The target was an archaeal phenylacetic acid degradation protein, or possibly one domain of it: MTEDTAFHPTFPGFGRMVGLRPVEYGDGECTVEVEVKEAHLNAGGVAHGGLHATLLDTALGGALLSLVRPEEWCATAEIVVSYIRPSTEGMTLTANGKVVKRGKSIAHMEGEIRDSEGRLIATAKGTWAIWKVD

The starting binder was a nanobody, numbered here sequentially along its chain rather than by an antibody scheme: QVQLVESGGGLVQAGGTLKLSCAASGSLSGITLFAWYRQAPGKQRELVASIKGGWFPKYADSVKGRFTISKDNAENTLYLRMNSLKPEDTAVYYCKAQDLRGRDGAAYWGQGTQVTVSS

Structure prediction before any mutation:
Amino acid sequence: MTEDTAFHPTFPGFGRMVGLRPVEYGDGECTVEVEVKEAHLNAGGVAHGGLHATLLDTALGGALLSLVRPEEWCATAEIVVSYIRPSTEGMTLTANGKVVKRGKSIAHMEGEIRDSEGRLIATAKGTWAIWKVD
Amino acid sequence: QVQLVESGGGLVQAGGTLKLSCAASGSLSGITLFAWYRQAPGKQRELVASIKGGWFPKYADSVKGRFTISKDNAENTLYLRMNSLKPEDTAVYYCKAQDLRGRDGAAYWGQGTQVTVSS
């Protein structure tokens, strides 16, 4: 009944290159997943912090895009990531982003990453700029 | 320069299905919005569905659950699958592409394709 509005199978561009998968989007929230692969690892054998940041940036941005008007666009102004637990190859990481407050030209966002067992992997707070295209 | 050409419109009975296509060509890098709009006689053009940032779909309340927007990136073709059509869906349907990153980003429109839903 609502499957047509639930998600598309892949992101384009950088999201596709990293392997991000959209899960759900709407009402000021967005869920994005990734499976940790060898290419995501740092020299220490765990997922590079850039993977978590990319996942969170996408989830937070998607949450805001679910609320903006058709003529509006938005972009990341700031994202602050706190890394709580390491991620290893084979883990599925799920990011949930949400709009905390949408102002006129600035939105405040928060989000988190959890693994398949519900353990907290990372958190984020962020600020997005919003503008209208005439 | 971006060119958009719509097709797939026509006459259909209420409850029917149509699939609209919008073939996009030209300089598509930088386009952040692909959308379908419609305009019935004597009414303002209204958003039907859009994809922002390559993935993020959005729908007008009047079409949620009945219409599906999608894009084939290999063919650069935007689609609108319209199920459970109603006489109120009768309109000229337009494809739009736009670069939303700047305040004066260029918007491109197709010529439109007529959809007529009879009771």

The site had two main parts. The binder's CDR2 loop lay against a largely hydrophobic patch formed by target F11, P22, Y25 and the helix residues G62 and L65. Its CDR3 loop met target W73, W131 and V133. Between them, binder K52 hydrogen-bonded to the backbone of the target loop around P70.

All structures and binding effects here were model predictions, and experiments might show otherwise. Each candidate was compared with the parent sequence, meaning the best design up to that point.

The first candidate carried R101->V in CDR3, where the arginine's backbone had hydrogen-bonded to target W131. For this variant, binding probably improved, and it became the parent sequence. The valine only grazed target W73 and W131, while binder L100 gained contact with target E71 and binder R81 lost its salt bridge to target D4. The benefit may have come from a small shift in pose.

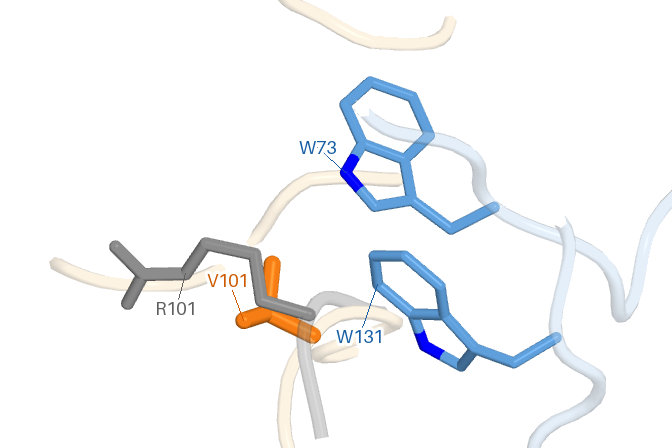
R101->V beside target W73 and W131, with the old side chain gray, the new one orange and target residues blue. In every panel, a dashed line is a polar contact in that particular model; some don't hold up in repeat predictions, and the text doesn't count them.

Next came W55->T/F56->I/L100->D. Binder W55 and F56 had covered the patch around target F11 and Y25, and L100 had rested on target E71, W73 and V133. Following these mutations, the nanobody was predicted to bind far more weakly, with no reliable placement on the target. Removing both aromatic rings and putting a carboxylate near E71 could each have been costly.

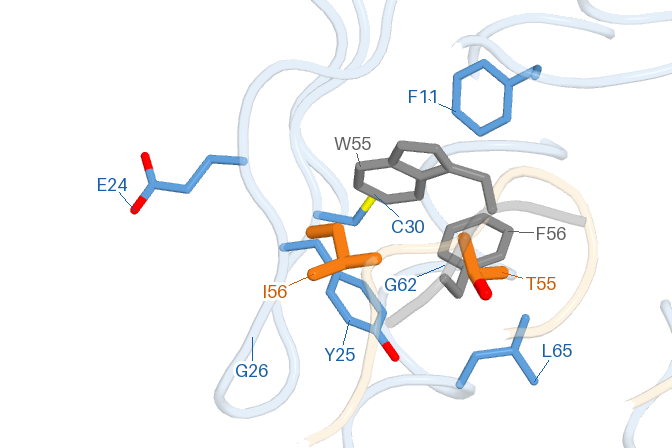
F56->I and W55->T laid onto the parent's pose, near target F11, Y25, G62 and L65.

F56->L/L100->M changed the binder residue lying on target F11, Y25, G62 and L65, and the one on target E71, W73 and V133. Engineered into the parent sequence, the pair roughly preserved predicted binding and was not adopted. M100 kept the old contacts, L56 settled on target L65 and S66, and binder W55 spread onto target P12 and G62, perhaps compensating for the missing ring.

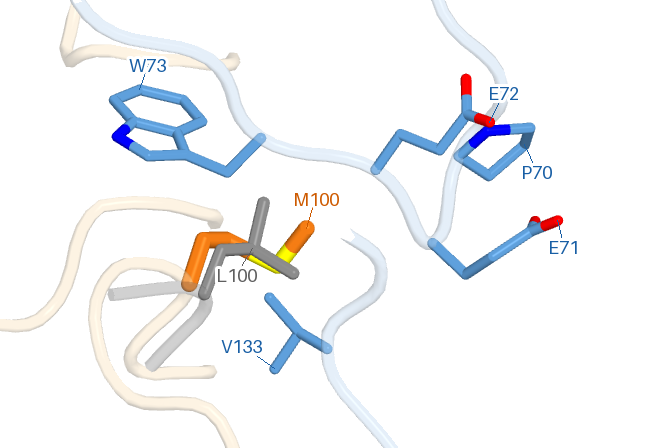
L100->M with target P70, E71, E72, W73 and V133.

G54->T/F56->H altered a CDR2 glycine that skimmed target P12 and the phenylalanine on the hydrophobic patch. These mutations were expected to lower affinity sharply, and no dependable complex emerged. Threonine may have strained a turn that needed glycine's flexibility, and histidine may have been too polar beside target L65.

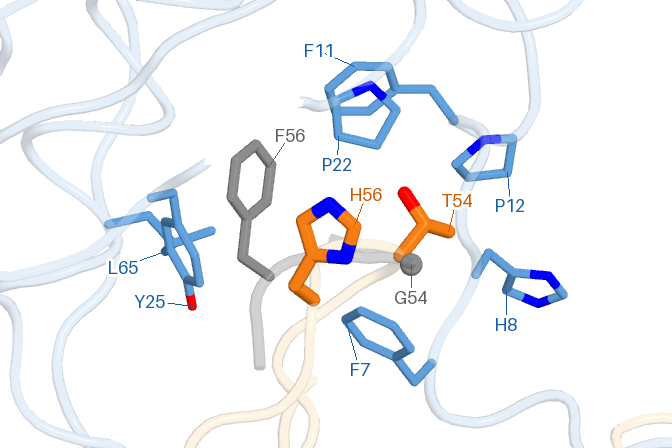
F56->H and G54->T among target F7, F11, P12, Y25 and L65.

G102->T added a side chain at a CDR3 position with no consistent target contact. Predicted binding with G102->T held about level, and the parent sequence stayed. The threonine merely brushed target V133, apparently too peripheral to matter much.

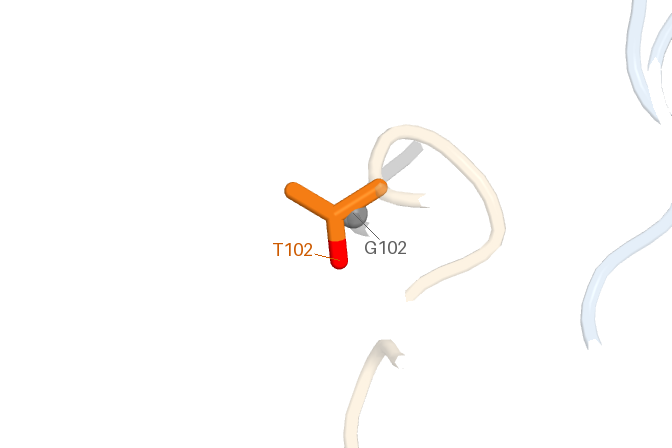
G102->T, with no target residue close enough to be drawn.

In L33->E/G53->A, the binder's leucine had lightly touched target P70, and its glycine target P12 and W73. For this variant, binding probably deteriorated greatly, and the model could not place the nanobody with confidence. A charge beside nonpolar P70 or an added methyl group in the CDR2 turn might have been responsible.

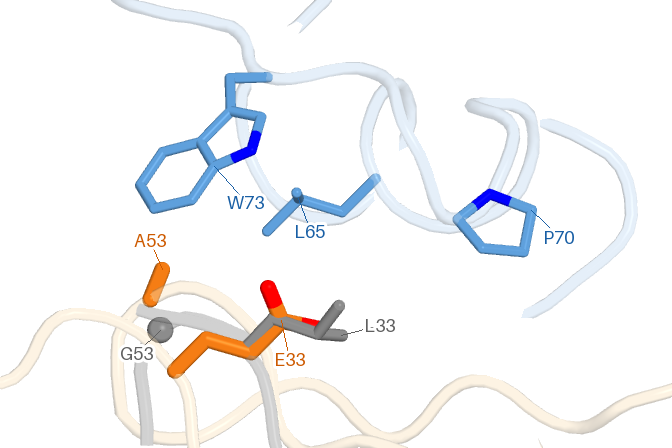
L33->E and G53->A near target L65, P70 and W73.

L33->W/F56->I/L100->M replaced the leucine at the edge of target P70, the phenylalanine on the Y25 patch and the leucine on target W73. Following these mutations, the binder was predicted to bind much more weakly and had no trustworthy pose. M100 had been tolerated earlier, so suspicion fell on the bulky tryptophan or on isoleucine, which branches close to the backbone.

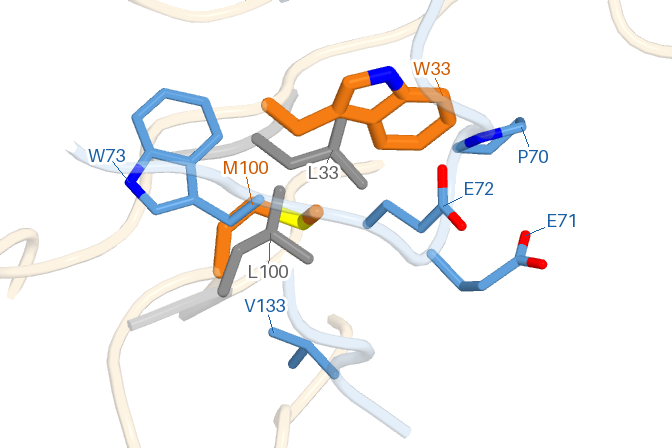
L100->M and L33->W against target P70 to W73 and V133.

P57->I/R103->P removed one proline and introduced another. Binder P57 had leaned on target Y25 and made a backbone hydrogen bond to it, while R103 by now had no lasting contact. Engineered into the parent sequence, the pair tightened modelled binding and was carried forward. I57 kept the hydrogen bond and reached target P9, and binder W55 extended onto target P12, G62 and L65. P103 stayed clear of the target. A better-seated CDR2 or a stiffer CDR3 could have explained the gain.

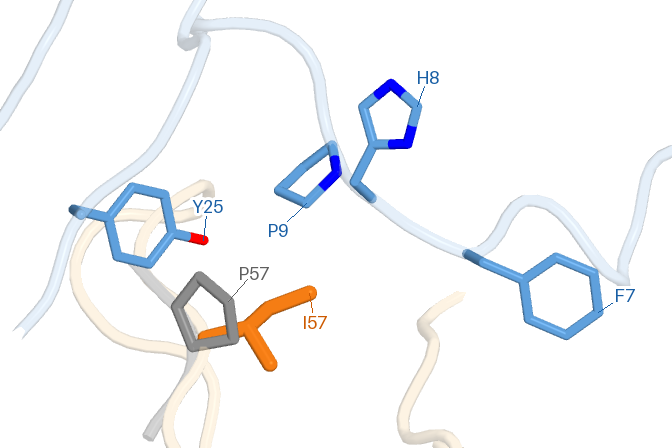
P57->I beside target F7, H8, P9 and Y25.

K52->N/G54->N/W55->F changed much of CDR2. The lysine had hydrogen-bonded to the backbone of target R69, P70 and E72, the glycine had skimmed target T10 and P12, and the tryptophan had spanned the hydrophobic patch. The combination was expected to lower affinity drastically, and gave no credible complex. Asparagine plausibly lacked lysine's reach, and phenylalanine offered less surface than tryptophan, though the lost glycine may also have counted.

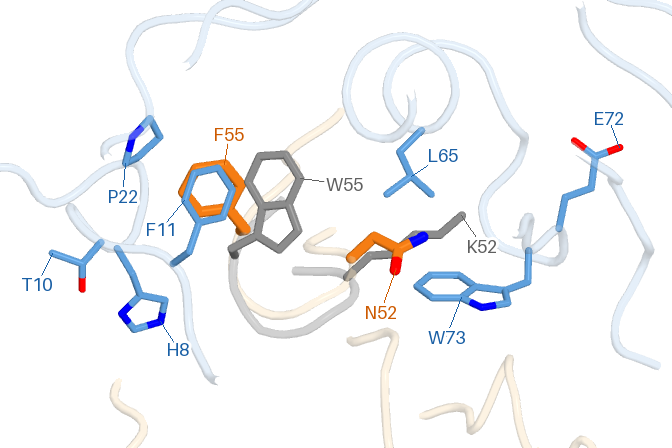
W55->F and K52->N with target F11, P22, L65, E72 and W73.

L33->F/L100->M revisited the binder leucines bordering target P70 and lying on target E71, W73 and V133. Predicted binding with this pair worsened greatly. Yet F33 still grazed P70, M100 added target E72 to the old contacts, and binder Q98 gained target V133. The contacts did not explain the drop.

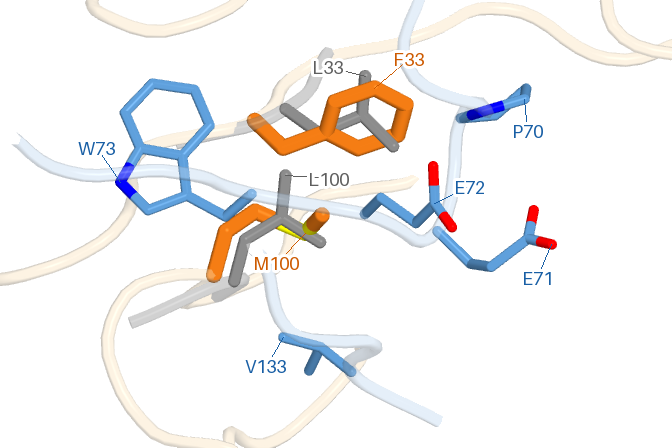
L100->M and L33->F near target P70 to W73 and V133.

G54->H/L100->I/V101->G replaced the glycine near target T10 and P12, along with CDR3 residues that both rested on target W73. For this variant, binding probably deteriorated severely, with no well-defined pose. Histidine could have crowded the CDR2 turn, while isoleucine and glycine could have disturbed CDR3 where its backbone met target W131.

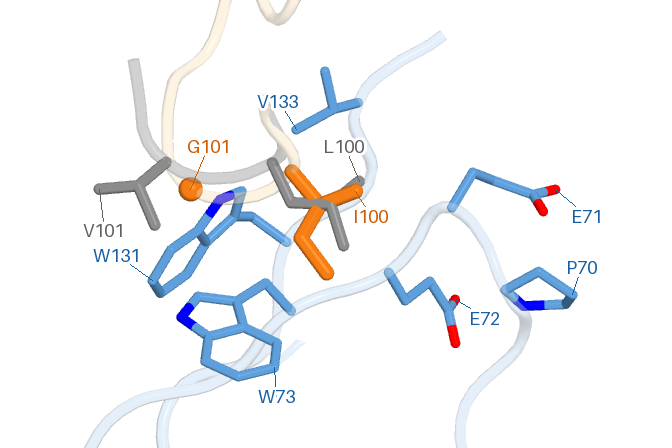
L100->I and V101->G laid onto the parent's pose, near target E71, W73, W131 and V133.

F56->L/V101->R shrank the binder residue on target Y25, G62, L65 and S66, and restored arginine where valine had contacted target W73. Following these mutations, the nanobody was predicted to bind more strongly, and this became the parent sequence. L56 retained Y25, L65 and S66, while R101 made only glancing contact. Binder T32 now met target W73, and binder K58 hydrogen-bonded to the backbone of target S66. Leucine may have let CDR2 settle better along the helix, although its effect was not isolated.

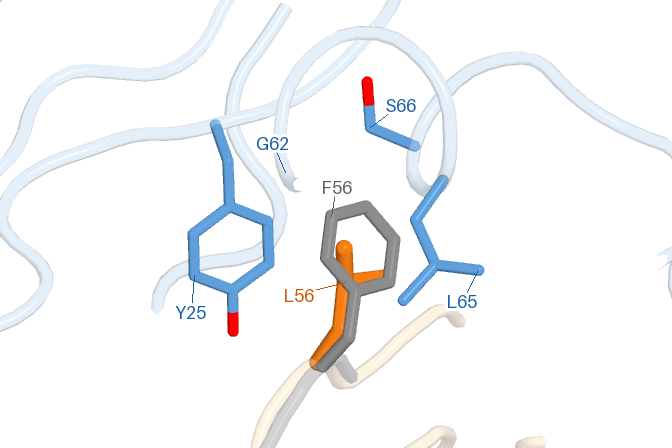
F56->L against target Y25, G62, L65 and S66.

L33->F/K58->E/L100->M combined changes to the leucines by target P70 and W73 with a charge reversal at the lysine bonded to target S66. Engineered into the parent sequence, these mutations tightened predicted binding and were kept. F33 and M100 touched what the leucines had, and E58 lay against S66 without the hydrogen bond. Binder K52 shifted its hydrogen bonds from target R69 and P70 to the backbone of target L65 and V68. Since L33->F/L100->M had fared badly before, its value evidently depended on the surrounding sequence, perhaps on positions 56 and 58.

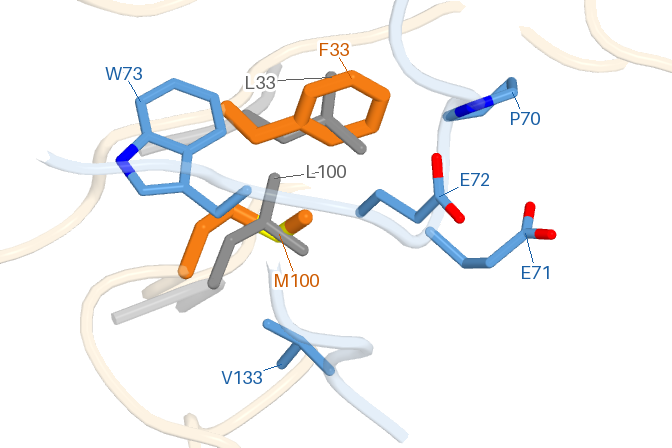
L100->M and L33->F with target P70, E71, E72, W73 and V133.

L56->F/M100->L restored two starting residues, replacing the leucine on target Y25 and the helix, and the methionine on target E71, W73 and V133. The reversal was expected to lower affinity, and was dropped. Both positions kept their partners, but binder K52 swung from target L65 back to R69 and P70, and binder T32 lost target W73. This suggested that L56 and M100, singly or together, supported a better overall seating.

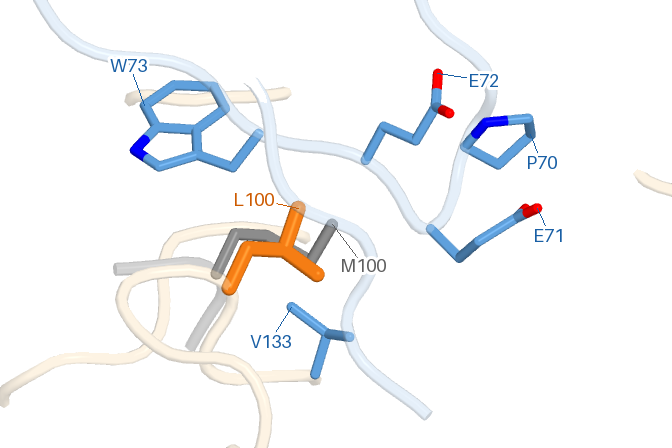
M100->L beside target P70 to W73 and V133.

In I57->P/M100->L/G102->D, the isoleucine's backbone had hydrogen-bonded to target Y25, the methionine had lain on target E71, W73 and V133, and the glycine had skimmed target W131 and V133. Predicted binding with these mutations worsened sharply. P57 contacted target F7, P9 and Y25 but lacked the hydrogen bond, L100 missed E71, and binder K52 lost target W73. D102 remained marginal, placing a charge near nonpolar residues. Several small penalties may have added up.

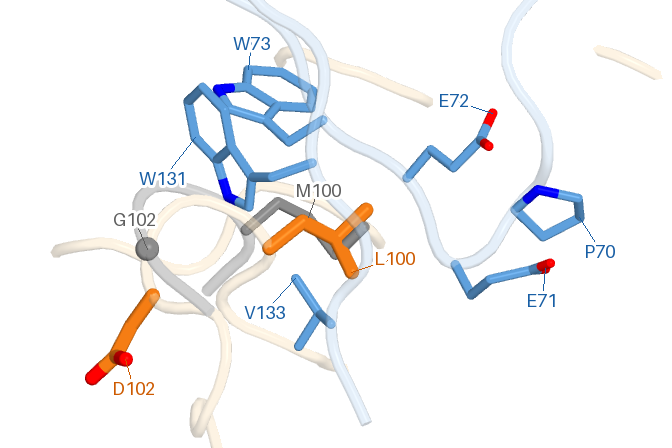
M100->L and G102->D near target E71, W73, W131 and V133.

E58->Q/G102->T neutralized the glutamate resting on target S66 and enlarged the glycine near target W131 and V133. For this variant, binding probably improved, making it the parent sequence. Q58 both touched S66 and hydrogen-bonded to its backbone, plausibly because an amide can donate a hydrogen bond where a carboxylate cannot. T102 stayed peripheral, though binder P103 came to rest on W131 and binder R81 lost target D4. G102->T alone had been neutral in an earlier parent, which hinted at Q58 without proving its role.

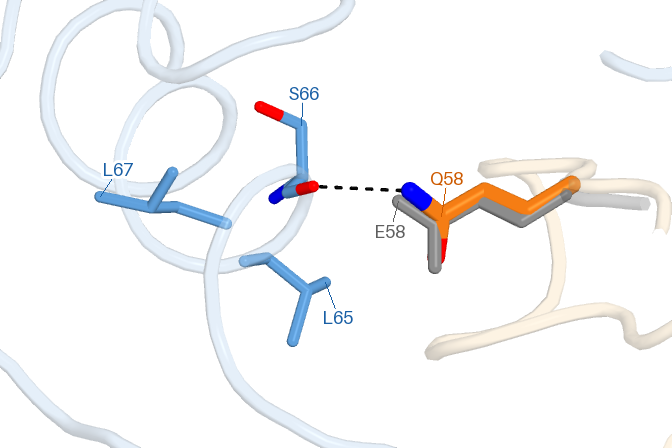
E58->Q beside target L65, S66 and L67.

L56->I/I57->T altered the leucine on target Y25, G62, L65 and S66, and the isoleucine whose backbone bonded to Y25. Following these mutations, the binder was predicted to bind far more weakly. I56 kept the same partners and T57 even added a hydrogen bond to Y25, so the contacts offered little explanation. Every candidate with I56 had fared badly, suggesting that its branching fitted poorly, but it was never tested alone.

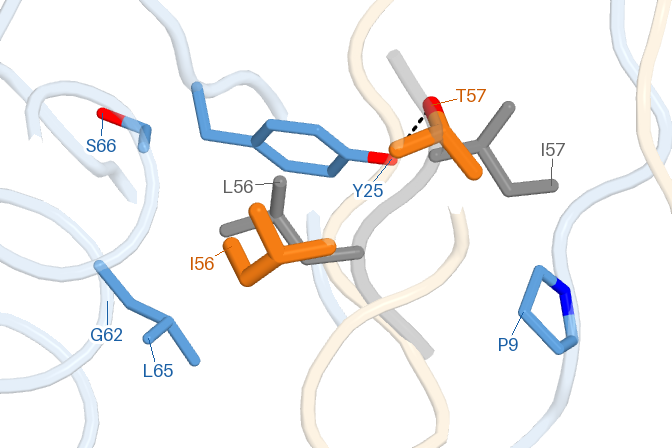
L56->I and I57->T with target P9, Y25, G62, L65 and S66.

K52->G/P103->L removed the lysine bonded to the backbone of target L65 and V68, and the proline that lay on target W131 and shared a backbone hydrogen bond with target D134. Engineered into the parent sequence, the pair greatly loosened predicted binding, leaving no convincing pose. Glycine could supply none of the lysine's side-chain interactions, and leucine may have made CDR3 more mobile.

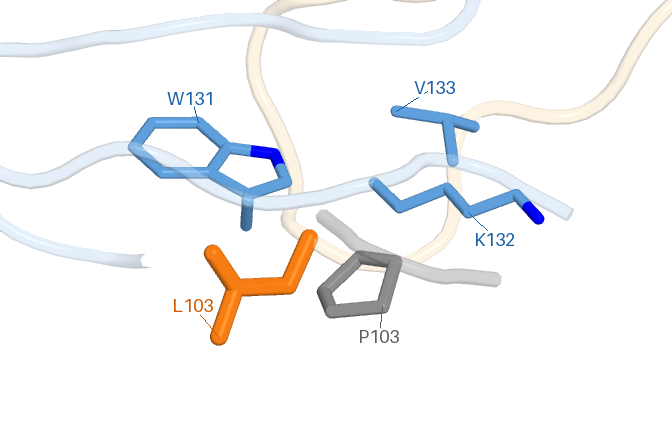
P103->L laid onto the parent's pose, near target W131, K132 and V133.

The best design overall was the candidate that introduced E58->Q/G102->T. It differed from the start by L33->F/F56->L/P57->I/K58->Q/L100->M/G102->T/R103->P, and was predicted to bind far better, with a confidently modelled interface.

Its sequence was: QVQLVESGGGLVQAGGTLKLSCAASGSLSGITFFAWYRQAPGKQRELVASIKGGWLIQYADSVKGRFTISKDNAENTLYLRMNSLKPEDTAVYYCKAQDMRTPDGAAYWGQGTQVTVSS

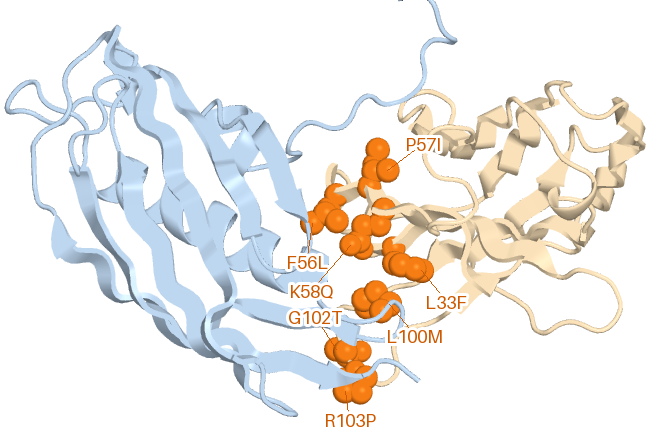
The final complex, with the target pale blue, the binder pale orange and side chains that differ from the start as orange spheres.

For this target, the predictions favored hydrophobic cover on both parts of the site, with hydrogen bonds to the target backbone between them. In the binder's CDR2, that meant a large aromatic, W55, over target F11, P12, P22, Y25 and G62, with leucine at 56 against the helix and isoleucine at 57 holding a backbone hydrogen bond to Y25. The long donor K52 reached the backbone of target L65 and V68, and the neutral donor Q58 that of S66. In CDR3, the predictions favored a flexible hydrophobic residue, M100, across target E71, E72, W73 and V133 with its backbone bonded to W131, and proline at 103 against W131. Binder T32 and F33 completed the interface at target W73 and P70, although F33 appeared in an improved design only alongside other changes. Binder positions 101 and 102 were more permissive, and the salt bridge to target D4 appeared dispensable.

The predictions disfavored shortening binder K52, shrinking W55, adding side chains at G53 or G54, isoleucine or histidine at 56, tryptophan at 33, and acidic residues at 33, 100 or 102. Each of these was seen only in combination with other mutations, so none was established as harmful on its own.